# A minibinder against the RNase III domain of Dicer-like protein 1

The target, from Neosartorya fischeri: ARHVEEELGYHFTYPRLLASAITHPSLPSTWGYRVPCYQRLEFLGDSLLDMVCVEDLFRRFPDRDPQWLTEHKMAMVSNKFLGALSVKLGFHRRIMAFSNPLQAQITHYVEEIESAQAESRGAVDYWVVAKDPPKCLPDMVEAYLGAIFVDSK

The starting binder, 66 residues long: GLTPAQRLRRWLSILAGLFLYFRMKMMPPDEAERLAREMIEEAADEPARQEGYEQALRNFRRWRAR

The site is a mostly helical surface whose hydrophobic middle includes the target's Leu49, Val52, Phe81, Leu85, Leu145 and Phe149. Around it lie charged target residues, among them Glu7, Glu55, Asp56, Arg59, Arg60, Lys88 and Lys153. The binder lays its first helix across the middle, while its second and third helices reach the edges.

Every structure and every verdict on binding here comes from computation, and none from measurement. Each variant is made from the best design so far and compared with it.

## Along the binder's first helix

Can you tell me whether L15V affects how the binder binds the target?

Prediction: It seems to, and binding improves greatly. The binder's Leu15 lies against the target's Leu48, Leu145, Ile148 and Phe149, of which valine keeps only Leu145 and Phe149. Meanwhile, binder Leu8 reaches target Phe149, binder Ala16 meets target Val52, and binder Trp11 hydrogen-bonds to the backbone of target Ser152. A smaller side chain may let the helix settle more snugly. L15V is carried forward.

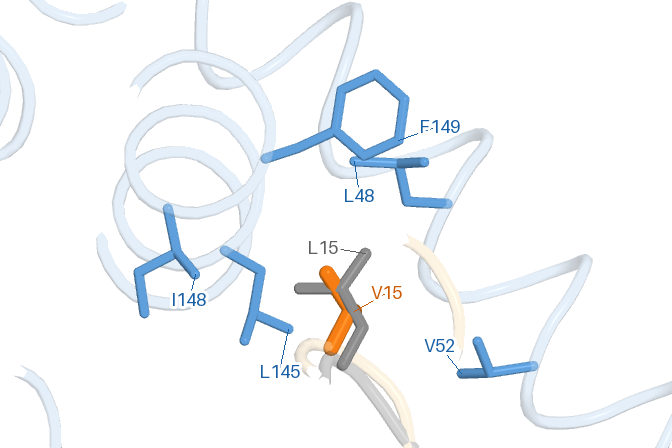
L15V, with the old side chain in gray, the new one in orange, and target Leu48, Val52, Leu145, Ile148 and Phe149 in blue. In every panel, a dashed line is a polar contact in that particular model; the text counts only contacts that most of the models share.

True or false: K25Q would boost the binder's affinity for the target?

Prediction: False; affinity drops sharply. Near the end of the helix, the binder's Lys25 rests on target Leu89, whereas glutamine only grazes target Lys88 and Leu89. That small change in contact does not explain so large a loss. The variant is set aside.

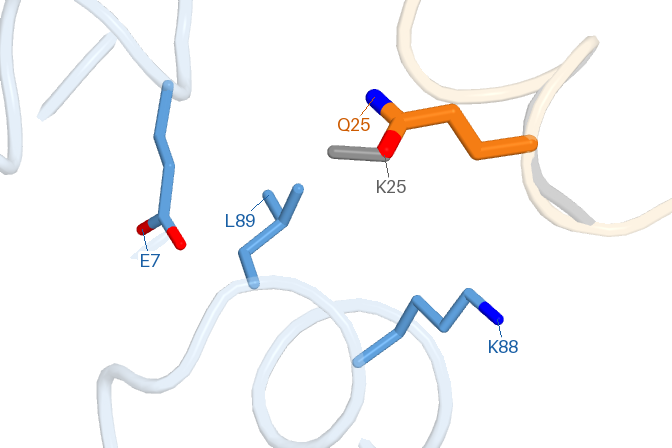
K25Q beside target Glu7, Lys88 and Leu89.

Does I14T+V15Y give better affinity than the best design so far has?

Prediction: No, much poorer affinity. The binder's Thr14 loses the contact isoleucine makes with target Tyr10. Its Tyr15 spreads over target Leu48, Val52, Leu145, Ile148 and Phe149 and adds backbone hydrogen bonds, but its Leu8 and Trp11 give up contacts. The ring may crowd the helix, though either substitution could be responsible. Neither is kept.

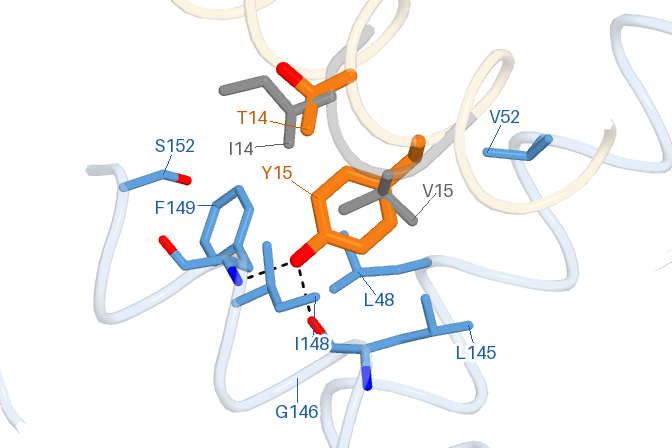
I14T+V15Y, with target residues including Leu48, Val52, Leu145 and Phe149.

May I ask whether A16F is bad news for binding?

Prediction: Yes, very bad news. Alanine and phenylalanine both touch target Val52, so the ring finds no new partner, and the binder's neighbouring Val15 loses target Leu145 and Phe149. The added bulk probably props the helix away from the surface. Alanine stays.

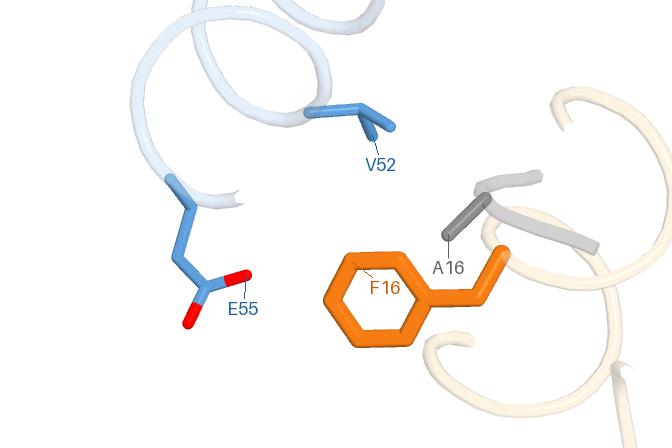
A16F beside target Val52 and Glu55.

Would L18T+K25L hurt how this binder sticks to the target?

Prediction: No, it should help, actually. The binder's Leu18 contacts target Gly9, Tyr10 and Ile148, while threonine sits against Leu145 and Ile148. At binder position 25, leucine replaces lysine's packing against target Leu89 with a light touch on Lys88 and Leu89. The compact threonine may fit better, but the credit cannot be divided. Both substitutions are carried forward.

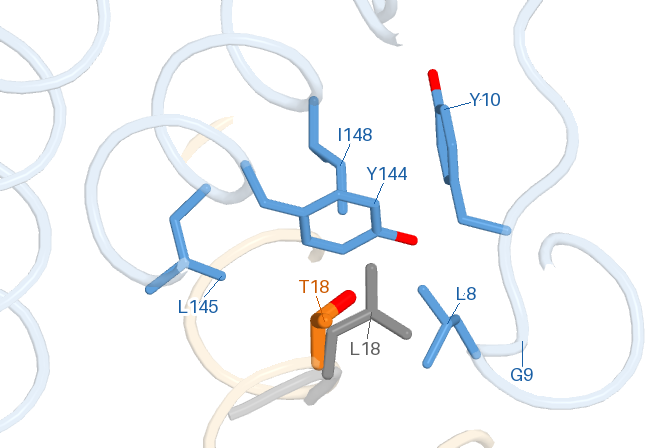
L18T among target Gly9, Tyr10, Leu145 and Ile148.

Would the R9T+F19V variant bind better or worse than the best design so far?

Prediction: Worse. The binder's Arg9 forms a salt bridge with target Glu55 that threonine cannot replace. Its Phe19 reaches target Leu49, Cys53, Phe81 and Leu82, while valine meets Leu49, Val52 and Leu145. An underfilled pocket, the missing charge pair or both could be the cause. The pair is dropped.

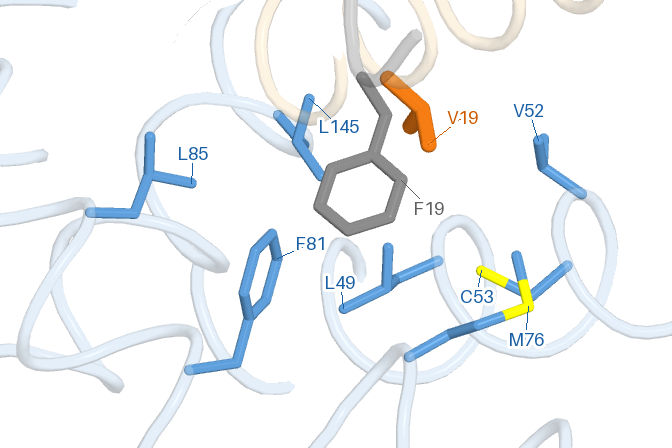
F19V among target Leu49, Val52, Cys53, Phe81 and Leu145.

Can you tell me whether R23Y affects binding?

Prediction: It seems to, and binding weakens. The binder's Arg23 pairs with target Asp56 and lies against Met76 and Phe81, although close to the like charge of target Arg60. Tyrosine keeps only Phe81, and the salt bridge from binder Glu38 to target Arg60 also goes. A rigid ring may sit awkwardly where the hydrophobic surface meets the charged edge. Arginine stays.

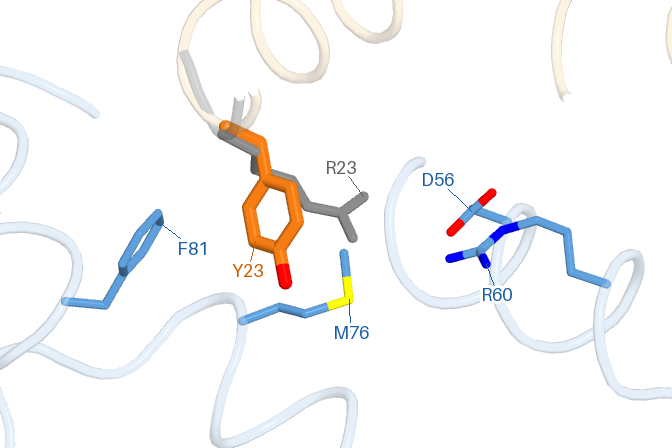
R23Y beside target Asp56, Arg60, Met76 and Phe81.

## Near the ends of the binder chain

True or false: R7M+R66Q would raise affinity?

Prediction: False; affinity stays level. Binder position 7, early in the first helix, has no lasting contact with either side chain. The binder's terminal Arg66 only brushes target Glu6 and Glu7, so glutamine, which loses that touch, presumably forfeits little. Neither substitution is adopted.

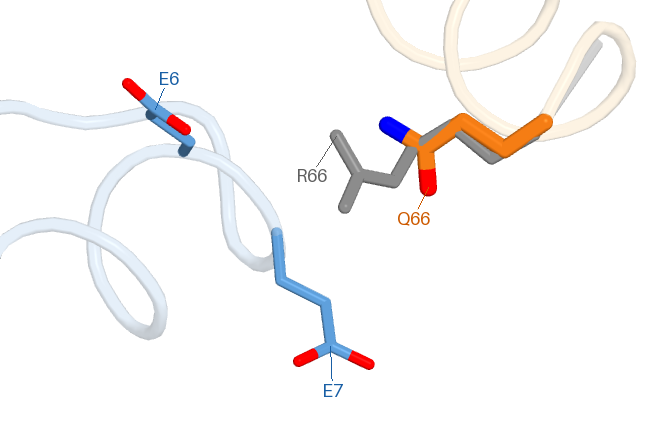
R66Q near target Glu6 and Glu7.

Does W63Y give this binder better affinity?

Prediction: No, about equal affinity. From the binder's third helix, either ring merely skims target Lys88, which suggests that the interface depends little on it. Tryptophan remains.

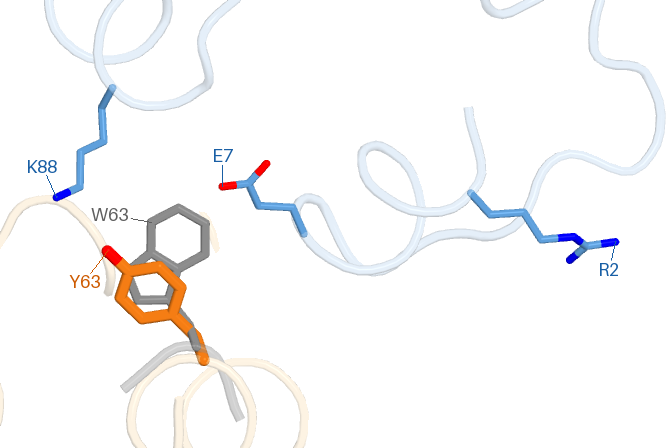
W63Y near target Arg2, Glu7 and Lys88.

## The central pocket and its surroundings

Is F19D bad news for binding?

Prediction: Yes, and by a wide margin. Aspartate abandons the pocket formed by target Leu49, Cys53, Phe81 and Leu82, touching only Val52. The salt bridges from binder Arg9 and Arg23 to target Glu55 and Asp56 disappear too. A short, charged side chain likely leaves the pocket empty and is costly to strip of water. Phenylalanine stays.

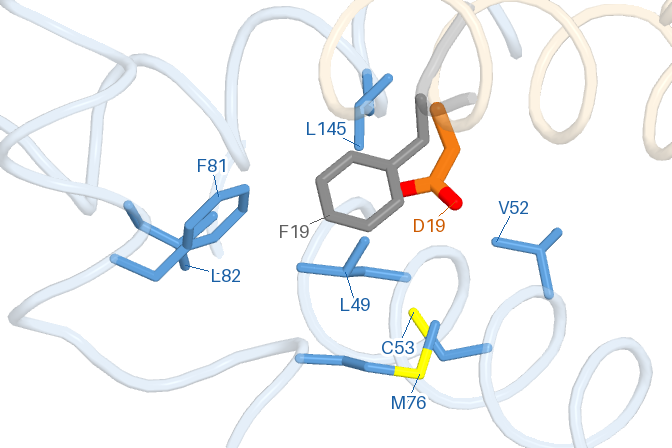
F19D among target Leu49, Val52, Cys53, Phe81 and Leu82.

Would L12S+F19K hurt the binder's grip on the target?

Prediction: Yes, it is expected to hurt badly. Serine loses the light contacts of binder Leu12 with target Leu48, Met51, Val52 and Phe149. The binder's Lys19 leaves the pocket for target Val52 and a salt bridge with Asp56, near the like charge of Arg59, and the whole binder shifts. One new charge pair apparently cannot repay the lost packing, though the serine may share the blame. Both are discarded.

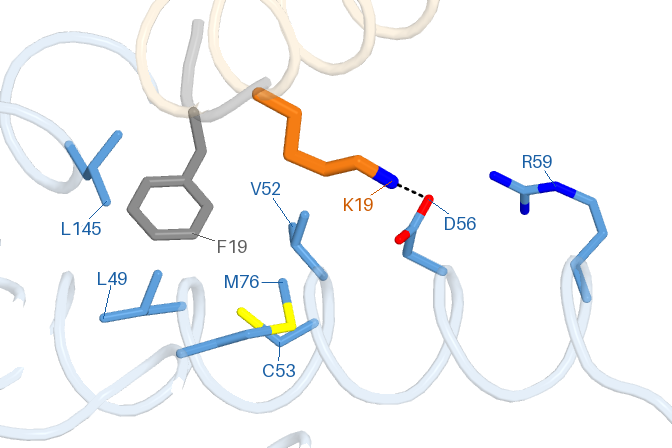
F19K with target Leu49, Val52, Asp56 and Arg59.

Would the R10K variant bind better or worse than the best design so far?

Prediction: Neither; about the same. In the first helix, the binder's Arg10 hydrogen-bonds to the backbone of target Ser152, while lysine makes no stable contact. Water may readily replace such a peripheral bond. Arginine is retained.

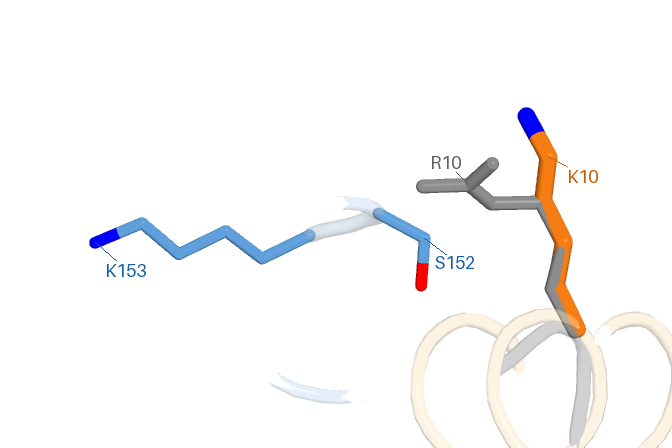
R10K near target Ser152 and Lys153.

Can you tell me whether E41A changes how the binder binds?

Prediction: It doesn't appear to. Neither glutamate nor alanine engages the target from this position in the binder's second helix, so there seems to be little to gain or lose. The substitution is not kept.

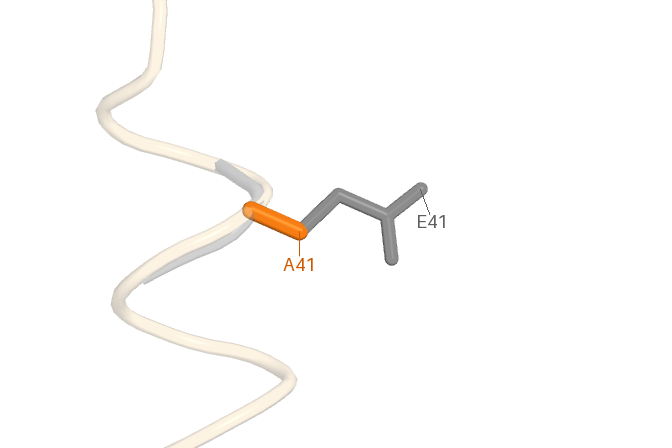
E41A, with no target residue near enough to be drawn.

True or false: I14M+R23Y would boost affinity?

Prediction: False; affinity falls steeply. The binder's Met14 keeps isoleucine's contact with target Tyr10 and adds Ser152. Its Tyr23 again holds only target Phe81, and its Glu38 and Met39 lose contacts around target Asp56 and Arg60. Since R23Y alone costs less in the same design, methionine appears to add to the damage despite touching more. The variant is set aside.

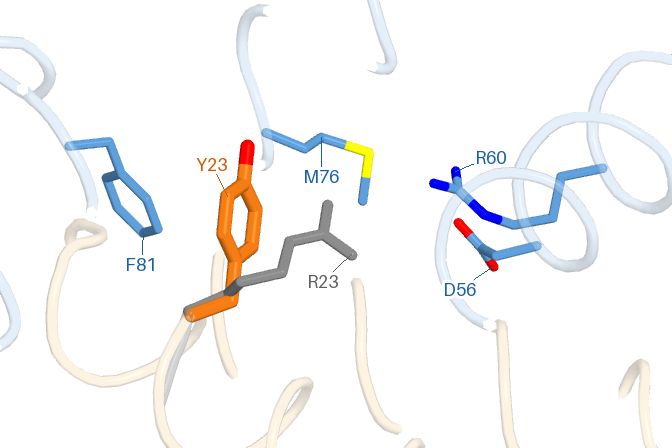
R23Y with target Asp56, Arg60, Met76 and Phe81.

## The polar edges of the site

Does W11R give better affinity than the best design so far has?

Prediction: Yes, better affinity. In the first helix, binder Trp11 lies against target Phe149, Ser152 and Lys153. Arginine keeps those partners but moves the backbone hydrogen bond from Ser152 to Phe149, and binder Arg49 gains packing against target Glu55. A flexible, positive donor may suit the backbone carbonyls at the end of a target helix. W11R is carried forward.

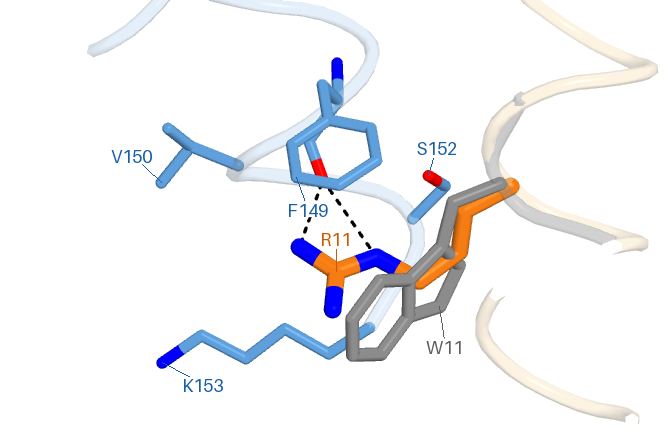
W11R beside target Phe149, Val150, Ser152 and Lys153.

May I ask whether L35Q+W63Q is bad news for binding?

Prediction: No, neither good nor bad. Binder position 35, in the second helix, grazes target Arg60 before and after, while position 63 trades a faint touch on target Lys88 for one on Glu7. The salt bridge from binder Arg23 to target Asp56 goes without evident cost. The pair is not adopted.

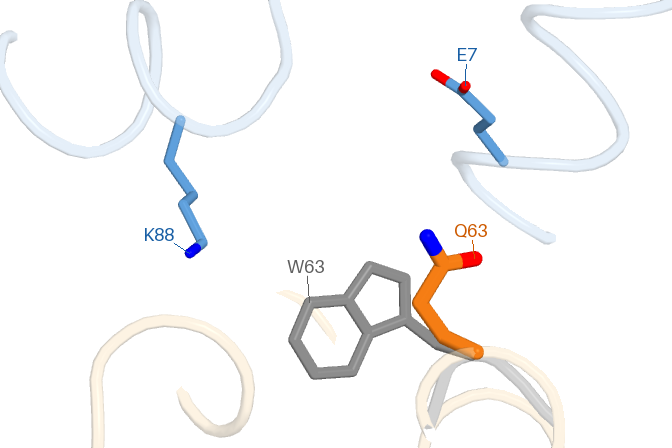
W63Q near target Glu7 and Lys88.

Would R23L+L35I hurt how the binder sticks?

Prediction: No, likely no real effect. The binder's Leu23 keeps target Phe81 but loses Met76 and the Asp56 salt bridge, while escaping the repulsion from Arg60. Its Ile35 has no lasting contact. Tyrosine at 23 loses the same partners and fares worse, so shape may matter more than the salt bridge, although L35I clouds the comparison. Neither substitution is kept.

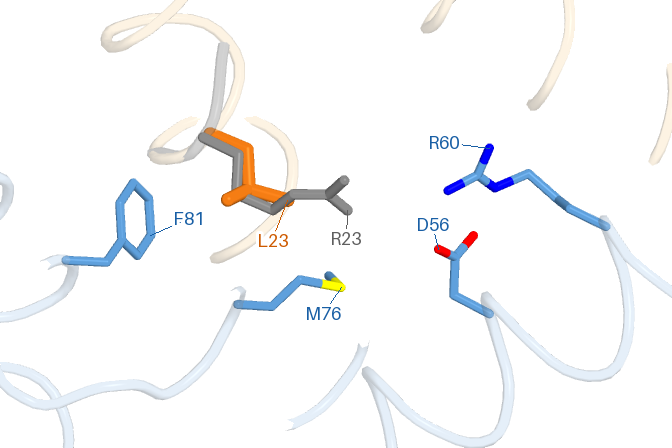
R23L beside target Asp56, Arg60, Met76 and Phe81.

Would the R49L variant bind the target better or worse?

Prediction: Neither; much the same. From the third helix, the binder's Arg49 leans on target Glu55 and Arg59. Leucine preserves both contacts and removes a positive charge near the latter, but that repulsion seems to matter little. Arginine stays.

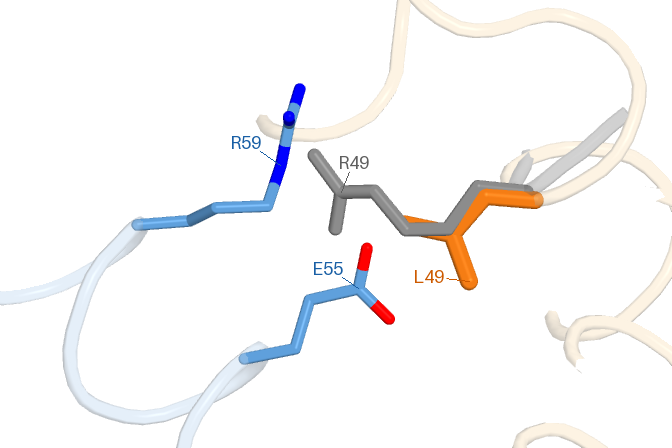
R49L beside target Glu55 and Arg59.

## The interface as a whole

The best design overall carries W11R+L15V+L18T+K25L. It is predicted to bind far better than the starting design, with a confidently modelled interface.

Its sequence: GLTPAQRLRRRLSIVAGTFLYFRMLMMPPDEAERLAREMIEEAADEPARQEGYEQALRNFRRWRAR

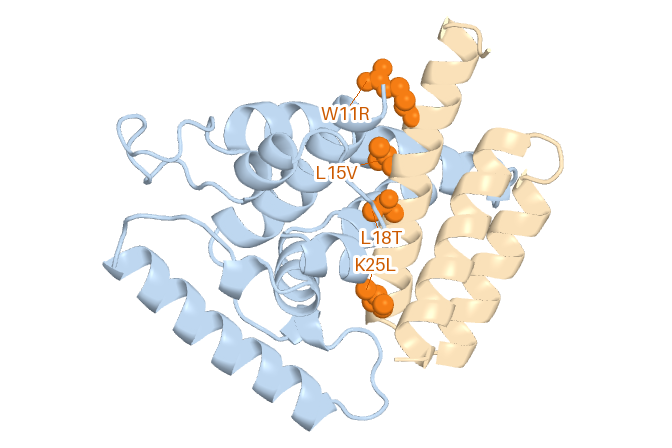
The final complex, with the target in pale blue, the binder in pale orange and the side chains that differ from the start as orange spheres.

What, then, does this target want? The predictions favor a closely seated first helix with compact side chains in its middle: valine at binder position 15, facing target Leu145 and Phe149, and alanine at 16, facing target Val52. They favor a large hydrophobic residue at binder position 19, where phenylalanine fills the pocket, and probably isoleucine at 14, against target Tyr10. Threonine at 18 and leucine at 25 are supported only as a pair. The binder's Phe22 and Met26 also pack broadly around target Leu85, though no variant tests them.

At the edges, the predictions favor arginine at binder position 11, bonded to the backbone of target Phe149. Binder position 23 takes arginine, and apparently leucine. The binder's Glu38, Glu42, Asp45 and Glu46 offer salt bridges to target Arg59 or Arg60, also untested, while the substitutions tried at binder positions 7, 10, 35, 41, 49, 63 and 66 make little predicted difference.

The predictions argue against bulk at binder positions 15 and 16, small or charged residues at 19, tyrosine at 23 and glutamine at 25. They also suggest judging a side chain by how it lets its neighbours sit, since touching more of the target does not reliably improve computed binding.